Design review of a minibinder against Listeria seeligeri Immunity protein 8

The target is Immunity protein 8 from Listeria seeligeri, or possibly one domain of it.

Target sequence: MKRLEVKDYYSADIADLEDFSPDDVNNFYFHLEFNINEVSDERSSIFSVVVATPYSLNQRKINVKTSKTKFLVVNQFDWNEIKNKIKRITEDCQCDYSNIEVLLDYFNWEYE

Starting binder, 87 residues: NSKLLTEEEVDELVSKGKAIHREYRAKVKKAKDSAERAKANDAYKAKAQALVDEVSKKSPAFKEFYERMGIPPSTFILDQGQINLLQ

Here is the predicted structure of the unmutated complex.
Amino acid sequence: MKRLEVKDYYSADIADLEDFSPDDVNNFYFHLEFNINEVSDERSSIFSVVVATPYSLNQRKINVKTSKTKFLVVNQFDWNEIKNKIKRITEDCQCDYSNIEVLLDYFNWEYE
Amino acid sequence: NSKLLTEEEVDELVSKGKAIHREYRAKVKKAKDSAERAKANDAYKAKAQALVDEVSKKSPAFKEFYERMGIPPSTFILDQGQINLLQ
Repeated sequence: MKRLEVKDYYSADIADLEDFSPDDVNNFYFHLEFNINEVSDERSSIFSVVVATPYSLNQRKINVKTSKTKFLVVNQFDWNEIKNKIKRITEDCQCDYSNIEVLLDYFNWEYE
Repeated sequence: NSKLLTEEEVDELVSKGKAIHREYRAKVKKAKDSAERAKANDAYKAKAQALVDEVSKKSPAFKEFYERMGIPPSTFILDQGQINLLQ
């Protein structure tokens, strides 16, 4: 079982994720990137999700289940909650046989 | 479900978007402080906007679609779900 860690969260569209307050609490849609690495290996891979509200997805007529884009659907912007969800998904994948490949069910892989 | 771009135009958009994003990630990785990260963000947003503008010039239908979506260009050029709907 490999130990994975998530770090280095960033988004080009949000200068300070810790202090972000969306203009419309029910309608936001942004790309979030983060590194996932195996703790015993200094190599890391870049993954991403689109963080989106149900309202924002509906306005864009996006069906999450059929989209090639991986989403983290949230009802509000709560940065600690978003980080915790990503960490939990990553930790749950650590228990699987092909743990890095299982991450692709949940996250977009950015090929680095 | 309207065809706003050809399959080749979609492939080109995706390829250019990924190249712009790779350059951005390299700059973010090298950034040592918030000022350098802001520079990287600004450059990326500018290049993403230029790509959207290029496609909009070639396809007025795409331009109308993009303006209605209200998505920042930096998020849009990586959104495979939205881009695939254009073909």

The site on the target combines a loop carrying Tyr10, Ala12 and Asp13 with strand residues Tyr29, His31, Glu33 and Ile46, along with Arg60, Thr69 and Glu110. The binder initially meets Tyr10 and Ala12 through helices 1 and 2, the glutamates through helix 1, and Tyr29 and His31 mainly through helix 4. All structures and outcomes here are computed, and none has been tested experimentally. Each trial modifies the baseline, the best design so far, and is compared with it.

Trial 1. Y24W+T75Q scores above the starting design and becomes the baseline. In helix 1, Trp24 keeps tyrosine's contacts with target Tyr10 and Ala12, and its larger ring also reaches Ser11 and Glu33. In helix 4, Gln75 trades threonine's hydrogen bond to target Asp13, and its contacts with Phe30 and His31, for bonds to Arg60 and the Tyr29 backbone. Binder Arg37 and Asn41 gain bonds to the target loop's backbone, while binder Lys45 and Met69 lose their contacts. Either change could carry the gain.

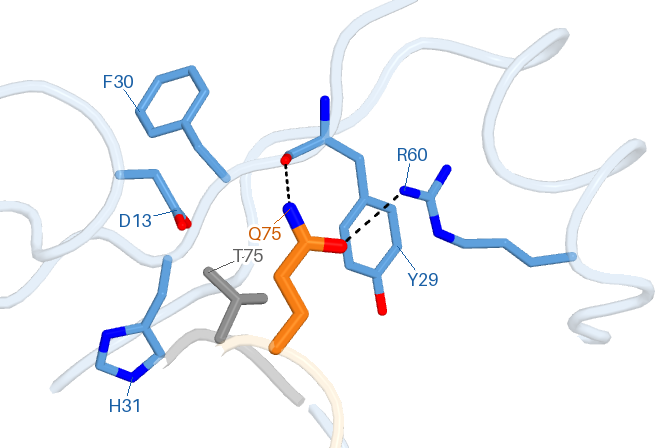
T75Q with target Asp13, Tyr29, Phe30, His31 and Arg60, showing the old side chain in gray, the new in orange and target residues in blue. The close-ups each come from a single predicted structure, whose polar contacts are dashed; a bond that most other predictions lack is treated as absent in the text.

Trial 2. E36A+I71Q comes out ahead in the prediction and is carried forward. Position 36 in helix 2 has no lasting target contact as either residue. Loop residue Ile71 rests against target Arg60, whereas Gln71 only grazes Tyr29. These contacts do not explain the improvement.

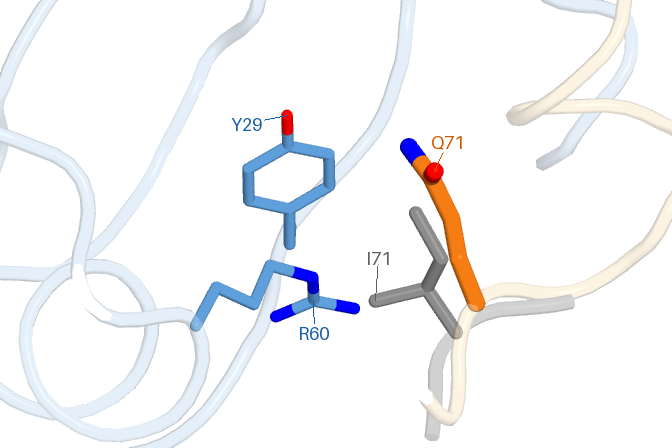
I71Q with target Tyr29 and Arg60.

Trial 3. W24N+N41M scores far below the baseline and is dropped. The variant cannot be placed reliably on the target, so any explanation is an inference. Asparagine probably cannot cover the surface that binder Trp24 does, and methionine lacks the amide with which Asn41, in helix 2, bonds to the backbone of target Ser11 and Ala12.

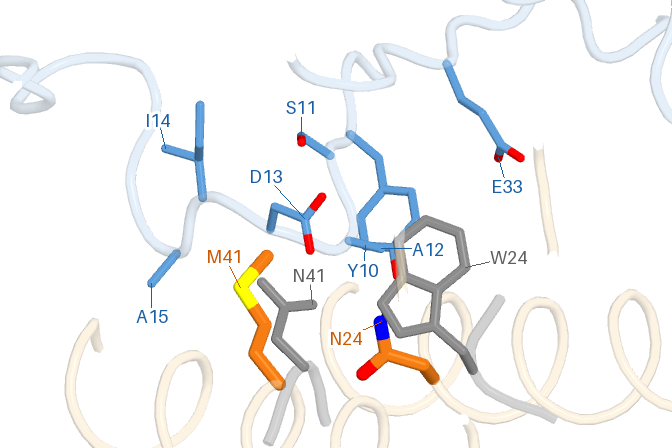
W24N+N41M with target Tyr10 through Ala15 and Glu33.

Trial 4. W24T+R25D is computed to be strongly unfavorable and is not kept. No dependable binding arrangement emerges. In the baseline, Arg25 of helix 1 forms salt bridges with target Glu33, Glu110 and Glu112, a cluster likely to repel aspartate. Threonine also removes the broad ring at binder position 24.

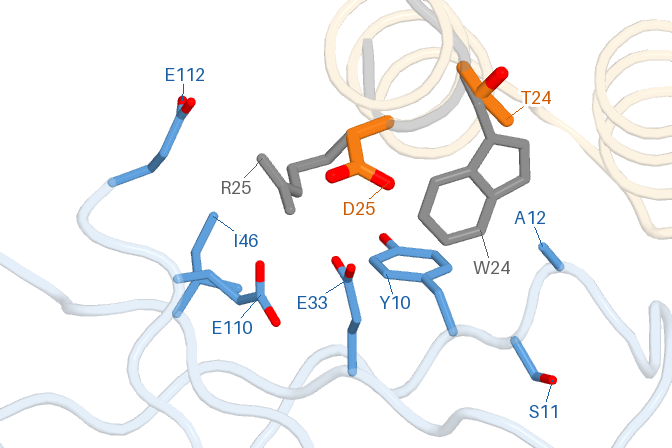
W24T+R25D laid onto the baseline pose, with target Tyr10, Ala12, Glu33, Glu110 and Glu112.

Trial 5. N41M+Q75E underperforms badly in silico, and the baseline stands. Its placement is uncertain. Both changes remove binder amides that bond to the target backbone, and glutamate would plausibly be repelled by target Asp13, a hydrogen-bond partner of Gln75 in the current baseline.

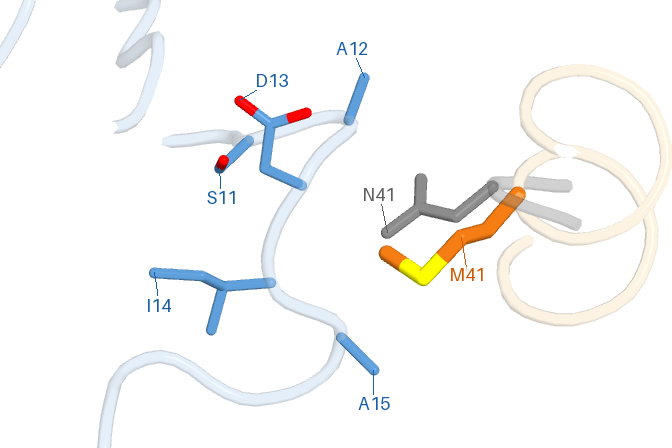
N41M with target Ser11 through Ala15.

Trial 6. W24N+K29W comes out far behind in the prediction and is discarded. Lys29 in helix 1 only brushes target Tyr10 and Ile46. A tryptophan there apparently cannot make up for the one removed from position 24, though the variant yields no trustworthy complex to inspect.

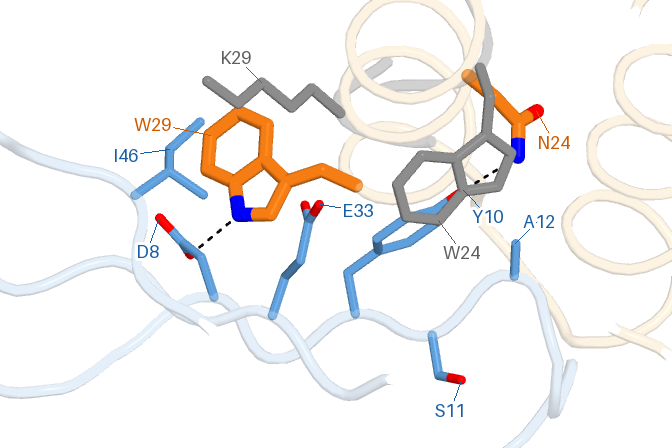
W24N+K29W with target Tyr10, Ser11, Ala12, Glu33 and Ile46.

Trial 7. A38Y+N41R is much inferior by the score and is set aside. Its binding mode is unresolved. In helix 2, Ala38 sits just within reach of target Ala15, and Asn41 fits against the same loop, so two bulky replacements may crowd the loop and break the backbone bonds.

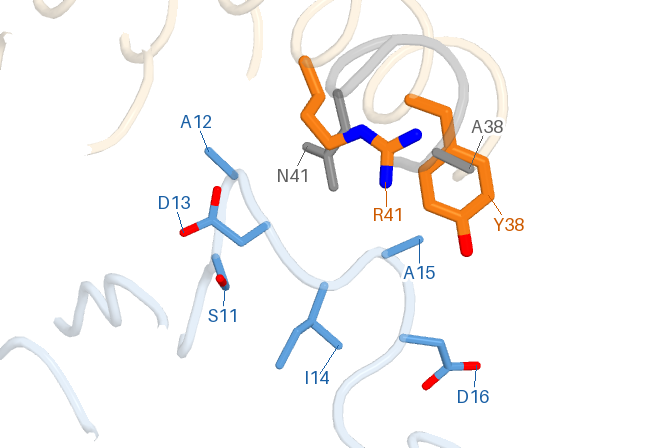
A38Y+N41R with target Ser11 through Asp16.

Trial 8. R37L+A38W scores far below the baseline, which stays. Arg37 in helix 2 lies against target Tyr10 and Ala15 and bonds to the Ala15 backbone. Leucine cannot supply that bond, and tryptophan may be too large next door, but the new contacts cannot be modelled with confidence.

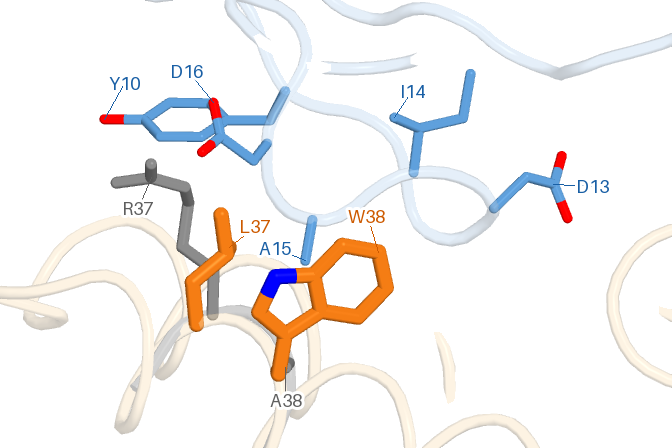
R37L+A38W laid onto the baseline pose, with target Tyr10 and Asp13 through Asp16.

Trial 9. V28F+R37F is computed to be highly unfavorable and is dropped. Val28 of helix 1 and binder Arg37 both contact target Tyr10 in the baseline. The variant has no convincing placement, perhaps because two phenyl rings overfill that space and neither can bond to the target backbone.

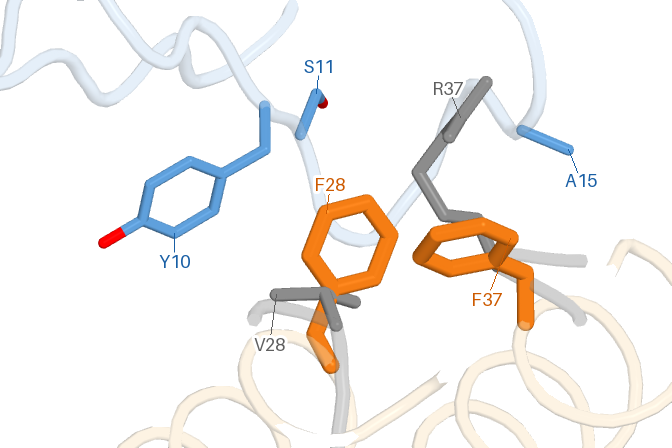
V28F+R37F with target Tyr10, Ser11 and Ala15.

Trial 10. A38L+N41F underperforms in silico by a wide margin and is not kept. Binder Leu38, like alanine, hardly meets target Ala15. Phe41 spreads across target Ala12 through Ala15 but loses asparagine's backbone bonds. The binder shifts, and its Arg37 loses both the contact with target Tyr10 and the bond to Ala15. Broader packing seems a poor substitute for these hydrogen bonds.

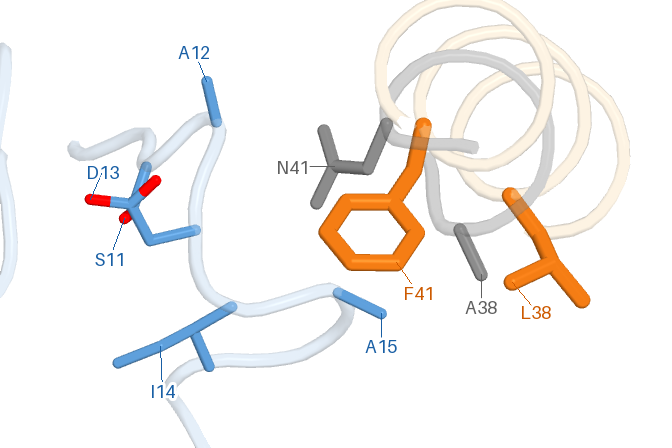
A38L+N41F with target Ser11 through Ala15.

Trial 11. R25L+R37W falls far behind in the prediction, leaving the baseline unchanged. No reliable complex results. Replacing both binder arginines with hydrophobic residues presumably forfeits the salt bridges to the target glutamates and the bond to the Ala15 backbone.

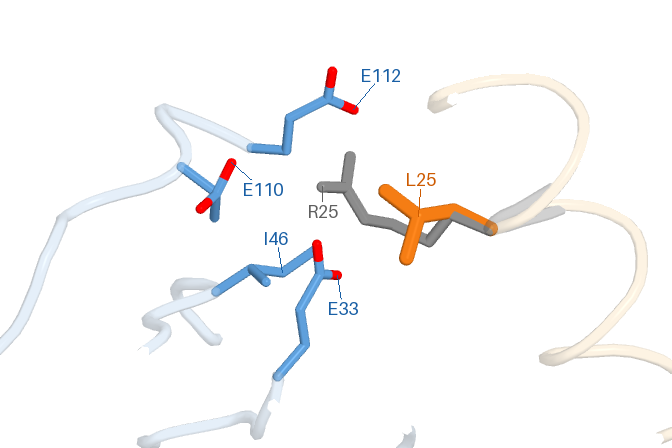
R25L laid onto the baseline pose, with target Glu33, Ile46, Glu110 and Glu112.

Trial 12. N41V+Q75F scores below the baseline and is discarded. Binder Val41 touches target Ala15 instead of bonding to Ser11 and Ala12, while Phe75 keeps none of glutamine's contacts with target Asp13 and Tyr29. The binder moves, bringing its Met69 to target Arg60 and its Ser74 to target Asp13, apparently without recovering the loss.

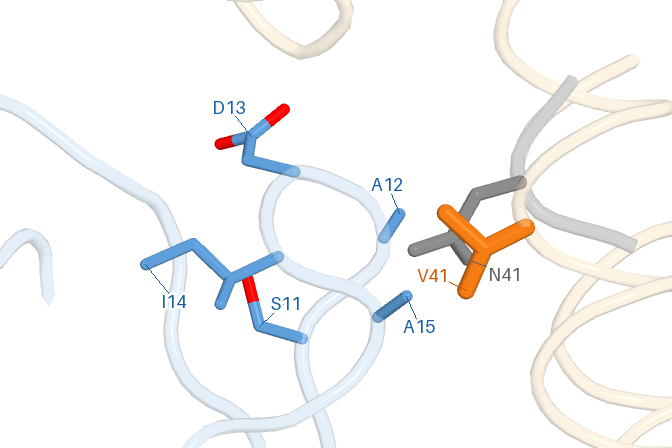
N41V with target Ser11 through Ala15.

Trial 13. L4H+Y44F outperforms the baseline in silico and replaces it. Binder loop position 4 makes no steady target contact before or after. In helix 2, Phe44 rests on target Ala12 as tyrosine does, suggesting that the hydroxyl is dispensable. Binder Gln75 regains its bond to target Arg60, but the contacts do not reveal which change helps.

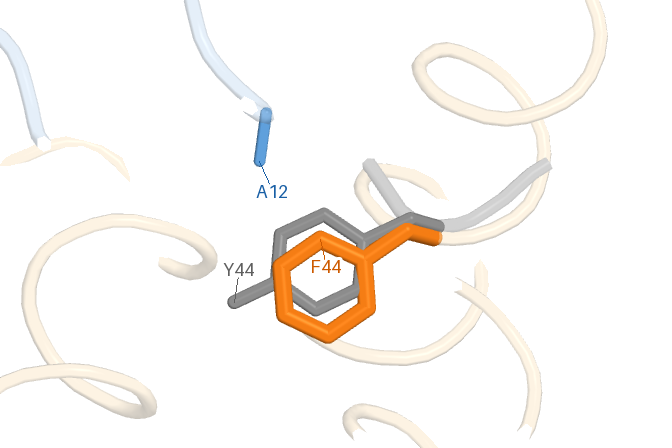
Y44F with target Ala12.

Trial 14. V28E+G81A is far inferior by the score and is dropped. Binder Glu28 still meets target Tyr10, but binder Lys29 and Arg37 no longer pack against that ring. Ala81 in helix 5, like glycine, only skims target Lys68 and Thr69. A charge at position 28 may disturb the packing, though losing glycine's flexibility could also matter.

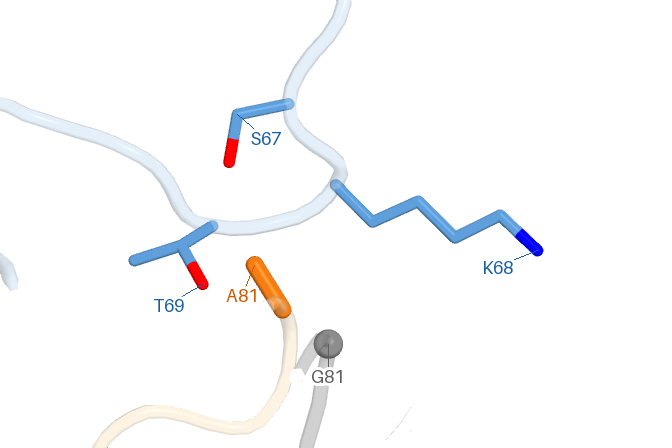
G81A with target Ser67, Lys68 and Thr69.

Trial 15. R22K+R37W is computed to be very unfavorable, so the baseline holds. The variant's position on the target is uncertain. Lysine preserves the charge of Arg22, which leans on target Glu112 from helix 1. Losing binder Arg37 and its backbone bond is the likelier cause, since every pair replacing it fares similarly.

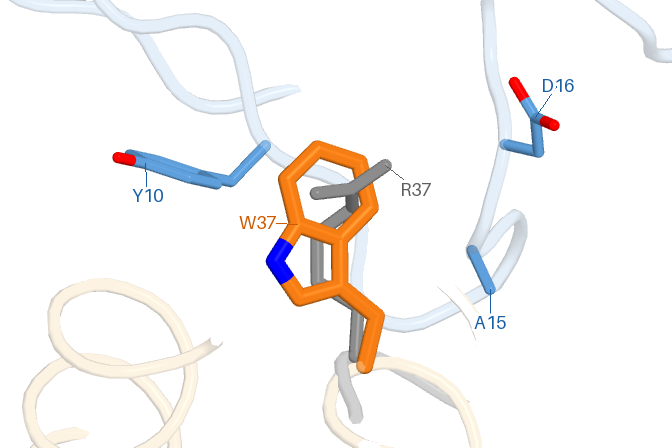
R37W laid onto the baseline pose, with target Tyr10, Ala15 and Asp16.

Trial 16. R25N+L78Q comes out behind in the prediction and is not kept. Binder Asn25 hydrogen-bonds to target Glu33 but lacks arginine's salt bridges to Glu33 and Glu110 and its contact with Ile46. In helix 4, Gln78 retains leucine's contact with target His31. The lost charge pairing is a plausible cause, although the more polar residue at 78 may contribute.

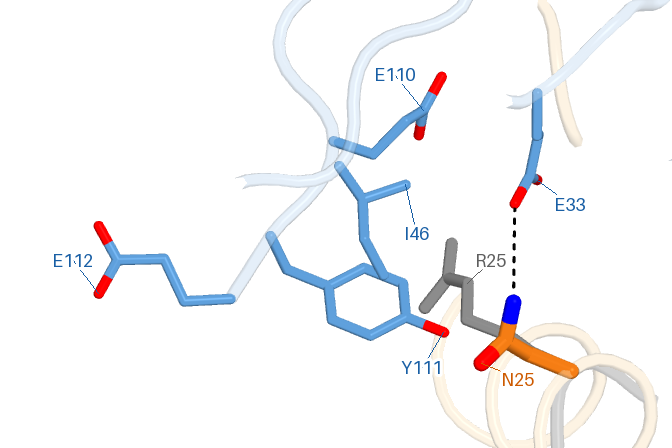
R25N with target Glu33, Ile46 and Glu110 through Glu112.

Trial 17. H21N+N84K scores below the baseline and is set aside. In helix 1, Asn21 loses histidine's hydrogen bond to target Glu33, perhaps through shorter reach, and binder Arg25 loses its salt bridge to target Glu110. Position 84 in helix 5 has no stable target contact in either form.

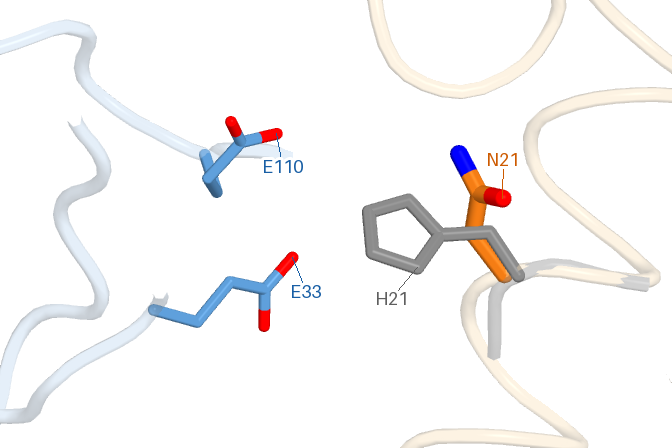
H21N with target Glu33 and Glu110.

Trial 18. V28M+F44M underperforms in silico and is dropped. Binder Met28 keeps valine's contact with target Tyr10, but binder Arg37 loses its own, and Met44 scarcely reaches target Ala12. A new bond from binder Gln80 to target Glu110 does not offset this. Flexible methionines may fit the loop less well than a compact valine and a flat ring.

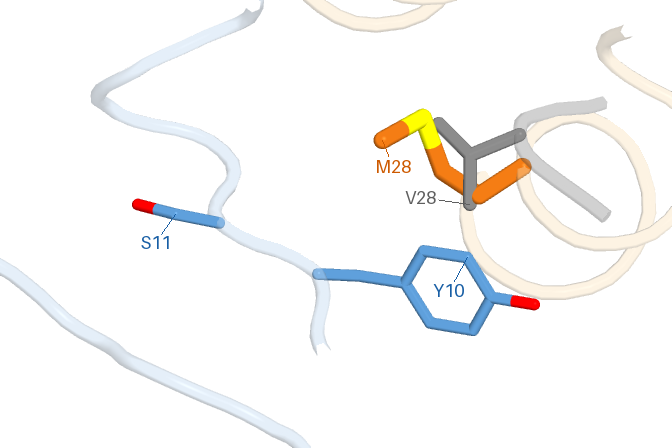
V28M with target Tyr10 and Ser11.

The best design comes from trial 13 and carries L4H+Y24W+E36A+Y44F+I71Q+T75Q. It scores far above the start, and its interface is predicted with confidence.

Final sequence: NSKHLTEEEVDELVSKGKAIHREWRAKVKKAKDSAARAKANDAFKAKAQALVDEVSKKSPAFKEFYERMGQPPSQFILDQGQINLLQ

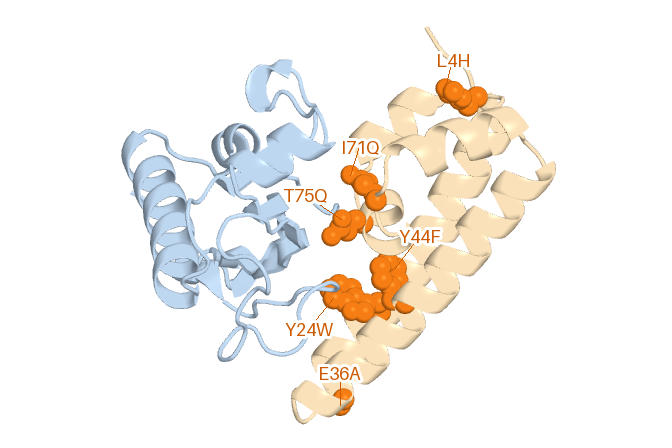
The final complex, with the target pale blue, the binder pale orange and side chains that differ from the start as orange spheres.

Because every change is tested in a pair, preferences at single positions remain inferences. Against the target loop from Tyr10 to Ala15, the predictions favor a binder with a large aromatic at 24, a compact hydrophobic residue at 28 and a phenyl ring at 44, together with Arg37 and Asn41 to bond to the loop's backbone. Opposite target Glu33 and Glu110, they favor a positive Arg25 supported by a hydrogen-bonding His21. From helix 4, they favor a neutral amide at 75 that reaches target Arg60 and the Tyr29 backbone, with Leu78 resting on target His31. They disfavor small polar residues at binder position 24, acidic residues at 25, 28 or 75, and hydrophobic or bulky replacements around 37, 38 and 41, even where these add packing.